The target is the transcriptional activator HlyU from a Phyllobacteriaceae bacterium.

Target sequence: MSFLKKLFGLGGAAAPADEPAAETRDYKGYVIAAAPLREGAQWRLAGSVSRETDKGRQEHRFIRADVFADRADAIRFAFMKGERLVDELGENVFL

Starting minibinder sequence: SPFNMSPEELDRRLAEAFALARRRGASERMLARLADMVRRLFGALMSERELMRLGLSAGRSEREVRAFIRRYQ

Structure prediction before any mutation:
Amino acid sequence: MSFLKKLFGLGGAAAPADEPAAETRDYKGYVIAAAPLREGAQWRLAGSVSRETDKGRQEHRFIRADVFADRADAIRFAFMKGERLVDELGENVFL
Amino acid sequence: SPFNMSPEELDRRLAEAFALARRRGASERMLARLADMVRRLFGALMSERELMRLGLSAGRSEREVRAFIRRYQ
């Protein structure tokens, strides 16, 4: 069961170096990044919620099933998802 | 299970598929993207209950599987 175990693990996969730079927004003391993933002619909703602390950077990455033909739409919805995570979970988003 | 197979068989088939992709020259970046596509499919096709059962059987804690559910659903 070692492959399924790895799939369920939350490794911080770095964005590929060739991806467009993420757009960011400050929200209630968190940084929300909108970083859609190019999949052929479409953009998958993806991003992160992060903050800096005295003990280092905390980050929660999210990737959704939603895809968009227009990257601007993927960006808009990524910010909405990140803001909802902050509103619903606060610091618990990192647990 | 939406896959109509045991967790052990699913694990084997996924491991074999990724091994084949690697033999055919897939980069580590491509393999990571394929893994994330599989995770997104799990989130889209399985309920929270099914994901919890599968993740626990794979050796993850309830907390880890809840984090997965939060990220992919």

All structures and binding outcomes here are computed predictions, not measurements.

## Candidate 1: Leu54Ile

Q: Is the binder substitution Leu54Ile predicted to be an upgrade on the starting design?

A: No, more of a sidegrade. In the binder's third helix, leucine and isoleucine both rest against target Phe8, which seems to accept either hydrophobic shape. Binder Ala58 also reaches target Lys5, to no evident benefit. The starting sequence remains the working design.

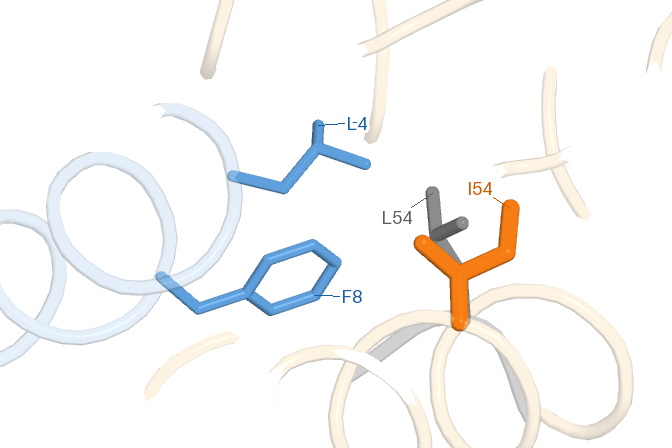
Leu54Ile near target Leu4 and Phe8, with the old side chain gray, the new one orange and target residues blue. These views use one predicted model apiece and draw its polar contacts as dashes; the text follows the consensus of the predictions, so the two can differ.

## Candidate 2: Phe18Leu

Q: Which direction does predicted affinity move with Phe18Leu?

A: Downward. Phe18, in the binder's first helix, lies against target Phe3, and with leucine the complex cannot be modelled reliably. Leucine is hydrophobic too, so the ring's size or flat face probably matters. Phe18 stays.

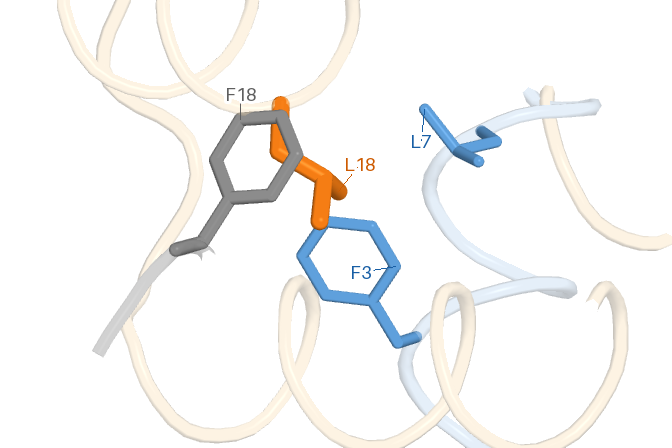
Phe18Leu overlaid on the earlier pose, with target Phe3 and Leu7.

## Candidate 3: Phe68His

Q: For the Phe68His variant, what is the direction of any predicted change in binding?

A: Downward: binding is expected to deteriorate. Phe68, in the binder's fourth helix, contacts target Phe8, whereas the histidine variant has no dependable placement. A smaller, more polar ring is probably a poor partner for that hydrophobic side chain. Phe68 stays.

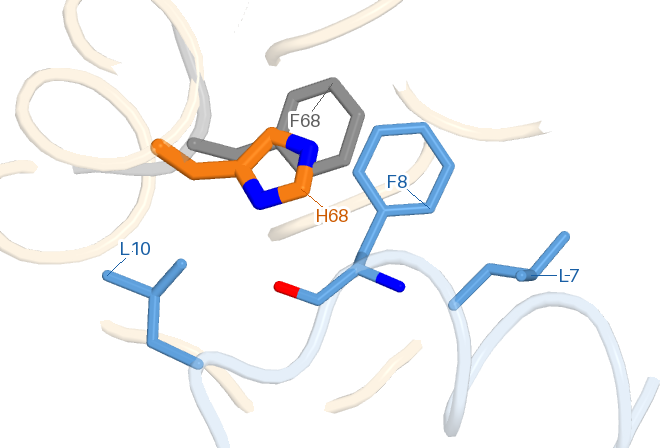
Phe68His overlaid on the earlier pose, with target Leu7, Phe8 and Leu10.

## Candidate 4: Arg71Tyr

Q: Does Arg71Tyr reduce the binder's predicted affinity?

A: No, it seems steady. Arg71, in the fourth helix, sits near the like charge of target Arg61. Tyrosine removes that possible repulsion but finds no lasting contact, while the binder shifts and its Leu54 meets target Leu4. The working design is unchanged.

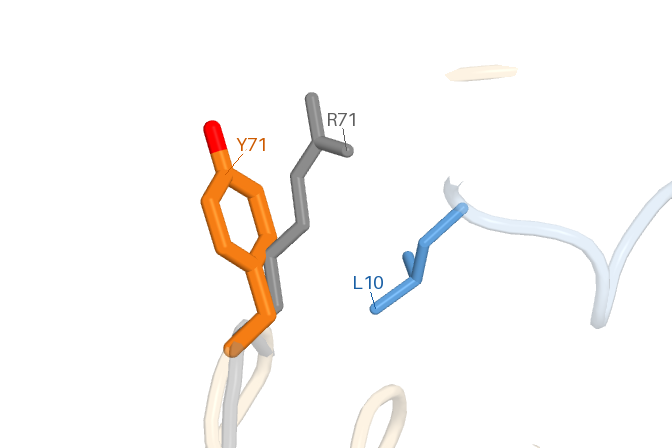
Arg71Tyr in the variant's pose, with target Leu10.

## Candidate 5: Arg39Tyr

Q: Is Arg39Tyr a predicted upgrade?

A: No, a downgrade. From the binder's second helix, Arg39 both leans on target Leu7 and hydrogen-bonds to its backbone. Tyrosine leaves the pose uncertain, perhaps because a rigid ring cannot copy arginine's flexible stem and hydrogen-donating tip. Arg39 stays.

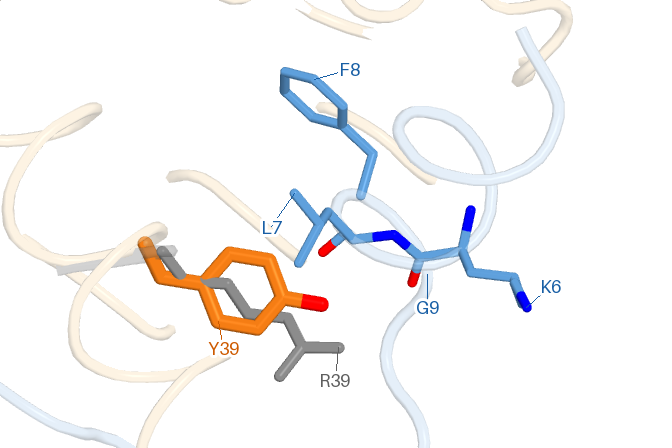
Arg39Tyr overlaid on the earlier pose, with target Lys6, Leu7, Phe8 and Gly9.

## Candidate 6: Val38Ile

Q: Which way does modelled affinity move with Val38Ile?

A: Nowhere; it stays put. Val38, in the second helix, only grazes target Leu7. The larger isoleucine makes fuller contact, and binder Arg71 reaches target Leu10, but extra contact does not guarantee a better design. The substitution is not kept.

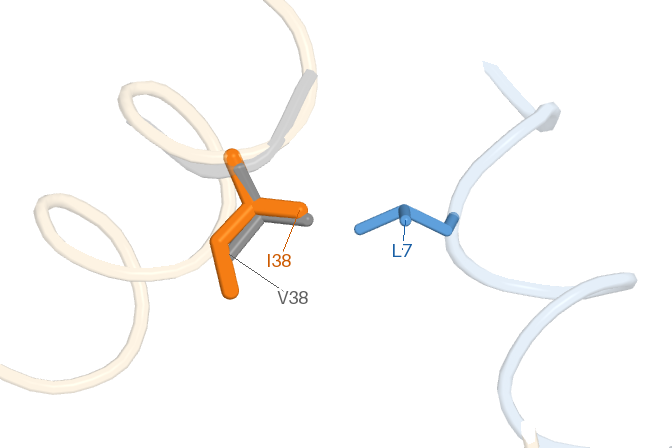
Val38Ile in the variant's pose, with target Leu7.

## Candidate 7: Gln73Asp

Q: For the Gln73Asp variant, in which direction, if any, is binding expected to change?

A: Downward: predicted binding deteriorates. Gln73, the binder's last residue, has no consistent contact with the target, yet aspartate leaves the complex without a trustworthy pose. The contacts do not explain this result. Gln73 stays.

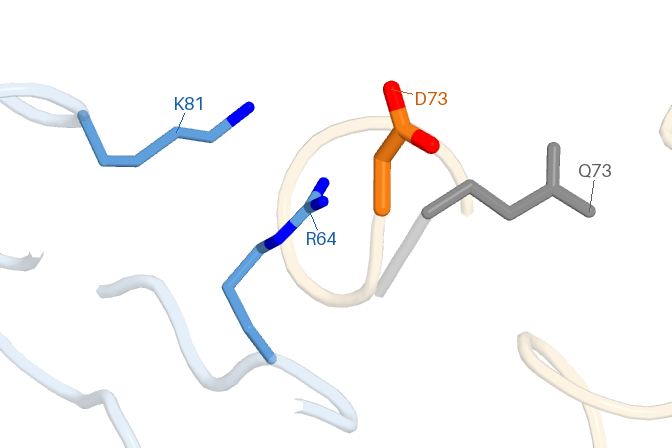
Gln73Asp overlaid on the earlier pose, with target Arg64 and Lys81.

## Candidate 8: Arg40Ile

Q: Does Arg40Ile reduce predicted affinity?

A: No, it seems to increase. Arg40, in the second helix, forms a salt bridge with target Glu39 but presses against the positive target Arg44. Isoleucine gives up the bridge, keeps touching Arg44 and adds target Ile63 and Ala65. Hydrophobic contact without charge repulsion appears to be the better bargain.

Elsewhere, binder Leu54 meets target Leu4, and binder Arg70 gains hydrogen bonds with target His60 and Val93. This candidate becomes the working design.

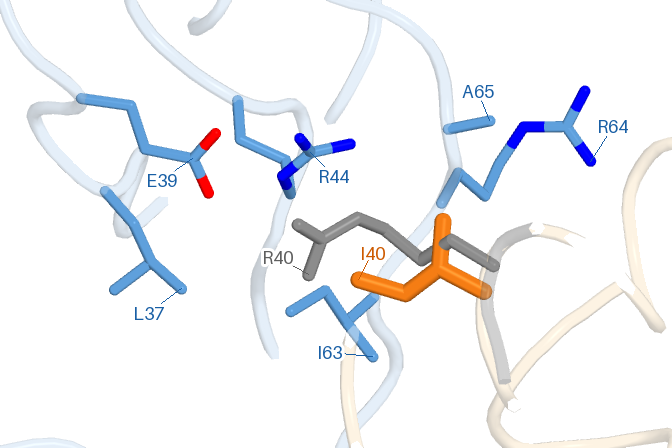
Arg40Ile with target Glu39, Arg44, Ile63 and Ala65.

## Candidate 9: Ala58Val

Q: Is Ala58Val an upgrade in the predictions?

A: No, more of a sidegrade. Ala58, in the third helix, touches target Leu4 and Lys5. Valine adds target Met1, but binder Leu54 loses target Leu4, so gain and loss may cancel. Ala58 stays.

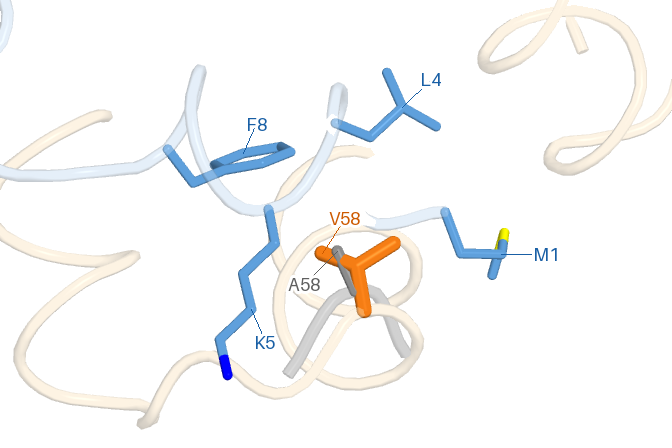
Ala58Val with target Met1, Leu4, Lys5 and Phe8.

## Candidate 10: Ala67Arg

Q: Which direction does computed affinity take with Ala67Arg?

A: Upward. Ala67, in the fourth helix, only brushes target Leu10, His60 and Leu95, while arginine settles against Leu10. No salt bridge appears, so the benefit may come from the long hydrocarbon stem. Arg67 joins Ile40 in the working design.

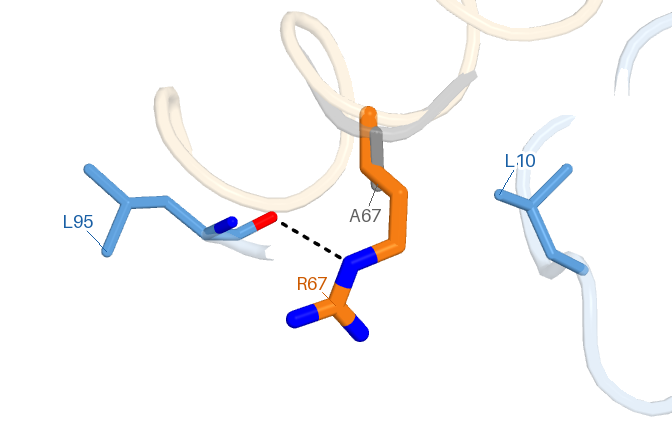
Ala67Arg with target Leu10 and Leu95.

## Candidate 11: Arg71Tyr

Q: With Ile40 and Arg67 in place, what is the direction of any predicted change in binding for Arg71Tyr?

A: Steeply downward. Binder Arg71 now lies against target Leu10, Arg61 and Ile63, hydrogen-bonds to the backbone of Arg61 and pairs backbone to backbone with Ile63. Tyrosine loses the Leu10 contact and the bond to Arg61, and binder Arg70 lets go of target Val93.

The same substitution was neutral earlier, probably because Arg71 then had little to lose. Arg71 stays.

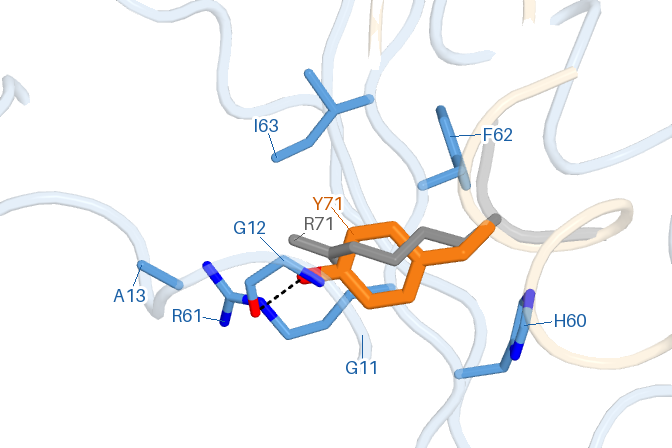
Arg71Tyr with target His60, Arg61, Phe62 and Ile63.

## Candidate 12: Ile40Arg

Q: Does Ile40Arg reduce modelled affinity?

A: Yes, it seems to fall sharply. The salt bridge with target Glu39 returns, but so does the like charge beside target Arg44. Position 40 loses target Ile63 and Ala65, and binder Arg71 no longer rests on Ile63. The reversal supports the view that this patch prefers a hydrophobic side chain. Ile40 stays.

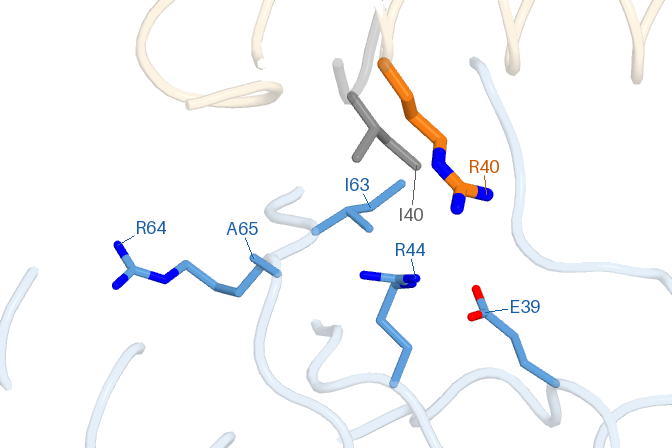
Ile40Arg with target Glu39, Arg44, Ile63 and Ala65.

## Candidate 13: Arg71Asn

Q: Is Arg71Asn expected to be an upgrade?

A: No, a major downgrade, and the variant cannot be placed with confidence. Asparagine can hydrogen-bond, but is probably too short to reproduce arginine's contacts across target Leu10, Arg61 and Ile63. The working design is unchanged.

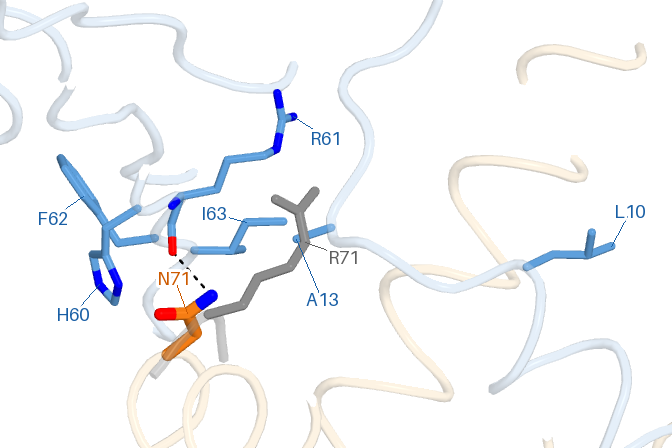
Arg71Asn with target Leu10, His60, Arg61 and Ile63.

## Candidate 14: Arg70Trp

Q: Which direction does predicted affinity move with Arg70Trp?

A: Far downward. Arg70, in the fourth helix, lies along target Leu89 and Val93 and hydrogen-bonds to the backbones of Val93 and Leu95, while its own backbone bonds to target His60. Tryptophan yields no reliable pose; its bulky ring probably cannot match that reach and bonding. Arg70 stays.

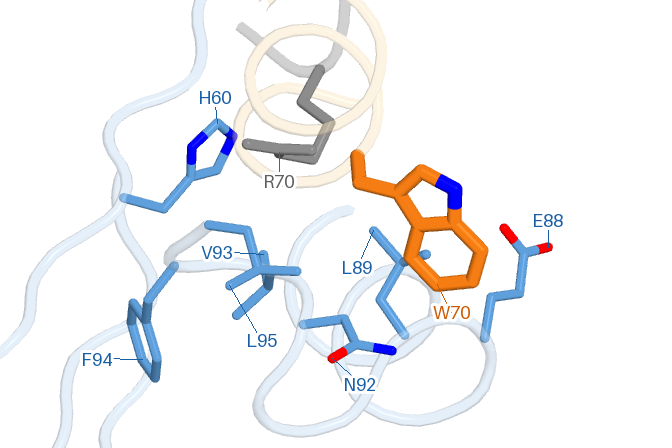
Arg70Trp overlaid on the earlier pose, with target His60, Leu89, Val93 and Leu95.

## Candidate 15: Phe68Ile

Q: For the Phe68Ile variant, which way does modelled binding change, if at all?

A: Downward, by a large margin. Binder Phe68 covers target Phe8 and Leu10, whereas isoleucine only skims Phe8, Gly11 and Gly12. Binder Glu8, Leu10 and Phe42 lose contact with target Met1, Leu4 and Leu7, respectively. New salt bridges from binder Arg29 and Arg33 to target Asp18 do not compensate.

Taken with the histidine result, this suggests a need for both an aromatic ring and hydrophobicity. Phe68 stays.

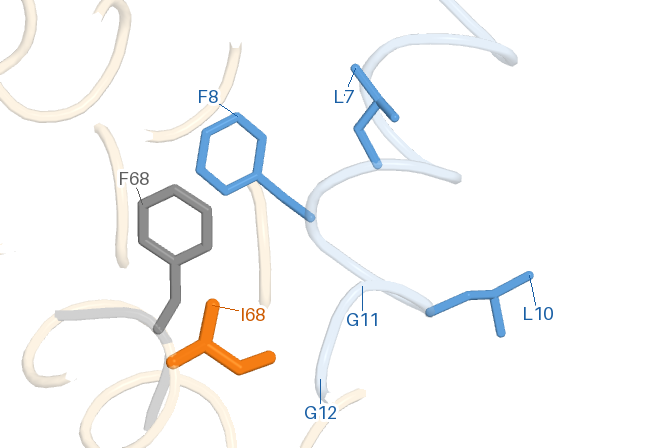
Phe68Ile with target Leu7, Phe8, Leu10, Gly11 and Gly12.

## Candidate 16: Gln73Tyr

Q: Does Gln73Tyr reduce predicted affinity?

A: No, it seems steady. The backbone of binder Gln73 now hydrogen-bonds to target Arg64 and Lys81. Tyrosine keeps only the Arg64 bond, while binder Val38 and Val65 pick up target Leu7 and Phe8. Bonding through the backbone may explain the tolerance, though aspartate's earlier result shows that not every side chain suits. Gln73 stays.

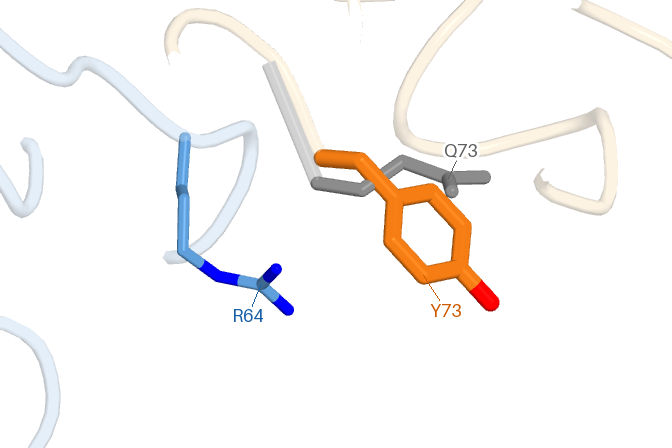
Gln73Tyr with target Arg64.

## Candidate 17: Arg71Asp

Q: Is Arg71Asp a predicted upgrade?

A: No, a severe downgrade. A negative charge might seem to suit target Arg61, but aspartate holds no stable contact with the target. Binder Ile40 also loses target Ala65, and binder Arg70 loses its bond to target His60. Arginine's reach and hydrogen bonding appear to outweigh the charge mismatch, and it stays.

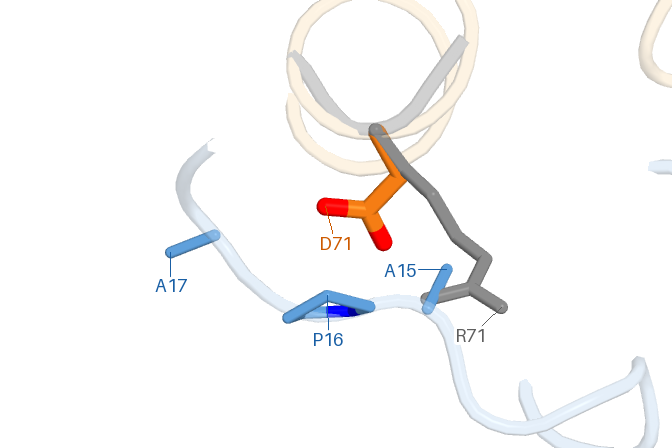
Arg71Asp in the variant's pose, with target Ala15, Pro16 and Ala17.

## Candidate 18: Ala44Gly

Q: Which direction does expected affinity move with Ala44Gly?

A: Upward. At this position in the binder's second helix, alanine and glycine both make only glancing contact with target Ala65. Elsewhere, binder Asp11 gains a hydrogen bond to the backbone of target Ser2, and binder Val65 meets target Phe8. Both gains also appeared with the neutral Gln73Tyr, so the contacts do not readily explain the improvement. Gly44 enters the working design.

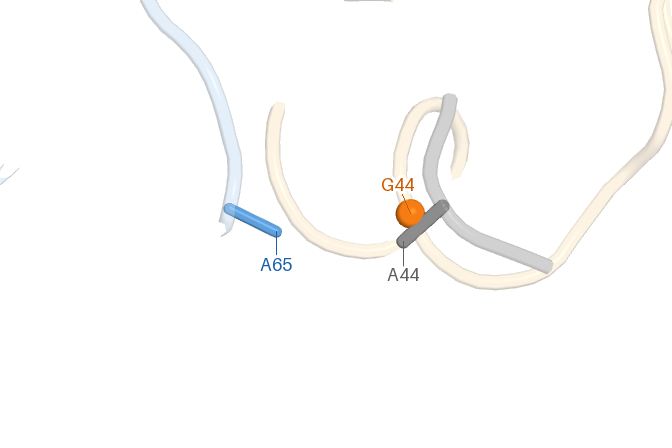
Ala44Gly with target Ala65.

## What the target wants

The best design carries Arg40Ile, Ala67Arg and Ala44Gly. It has a confidently modelled interface and is predicted to bind far better than the start.

Final sequence: SPFNMSPEELDRRLAEAFALARRRGASERMLARLADMVRILFGGLMSERELMRLGLSAGRSEREVRRFIRRYQ

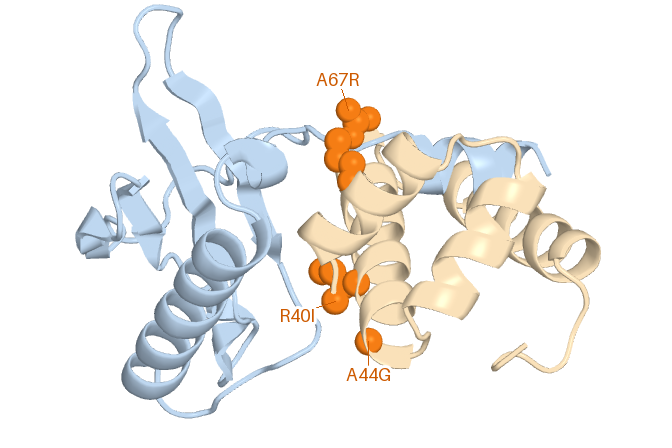
The final complex, with the target pale blue, the binder pale orange and the side chains that differ from the start as orange spheres.

The predictions favor hydrophobic cover for the target's N-terminal helix. Binder Phe18 meets target Phe3, binder Phe42 meets Leu4 and Leu7, and binder Leu51, Leu54, Val65 and Phe68 surround Phe8. Binder Asp11, Arg39 and Arg60 add hydrogen bonds to the backbone of that segment. Of the residues tried, phenylalanine is preferred at binder positions 18 and 68 and arginine at 39, while 38, 54 and 58 tolerate conservative hydrophobic substitutions without gain.

Around target Arg44, Ile63 and Ala65, the predictions favor a hydrophobic residue at binder position 40. Once Ile40 and Arg67 are present, they favor long, hydrogen-donating arginines at 70 and 71, which reach the backbone of the target's C-terminus and of its Arg61. Arginine at 67 and glycine at 44 are also favored, for less certain reasons, since neither makes a firm contact in the final model.

The predictions argue against a positive charge at binder position 40, even with a salt bridge on offer, and against giving up either tested phenylalanine. They also disfavor aspartate at 73 and replacing the arginines that bond to the target's backbone with rings or short polar side chains.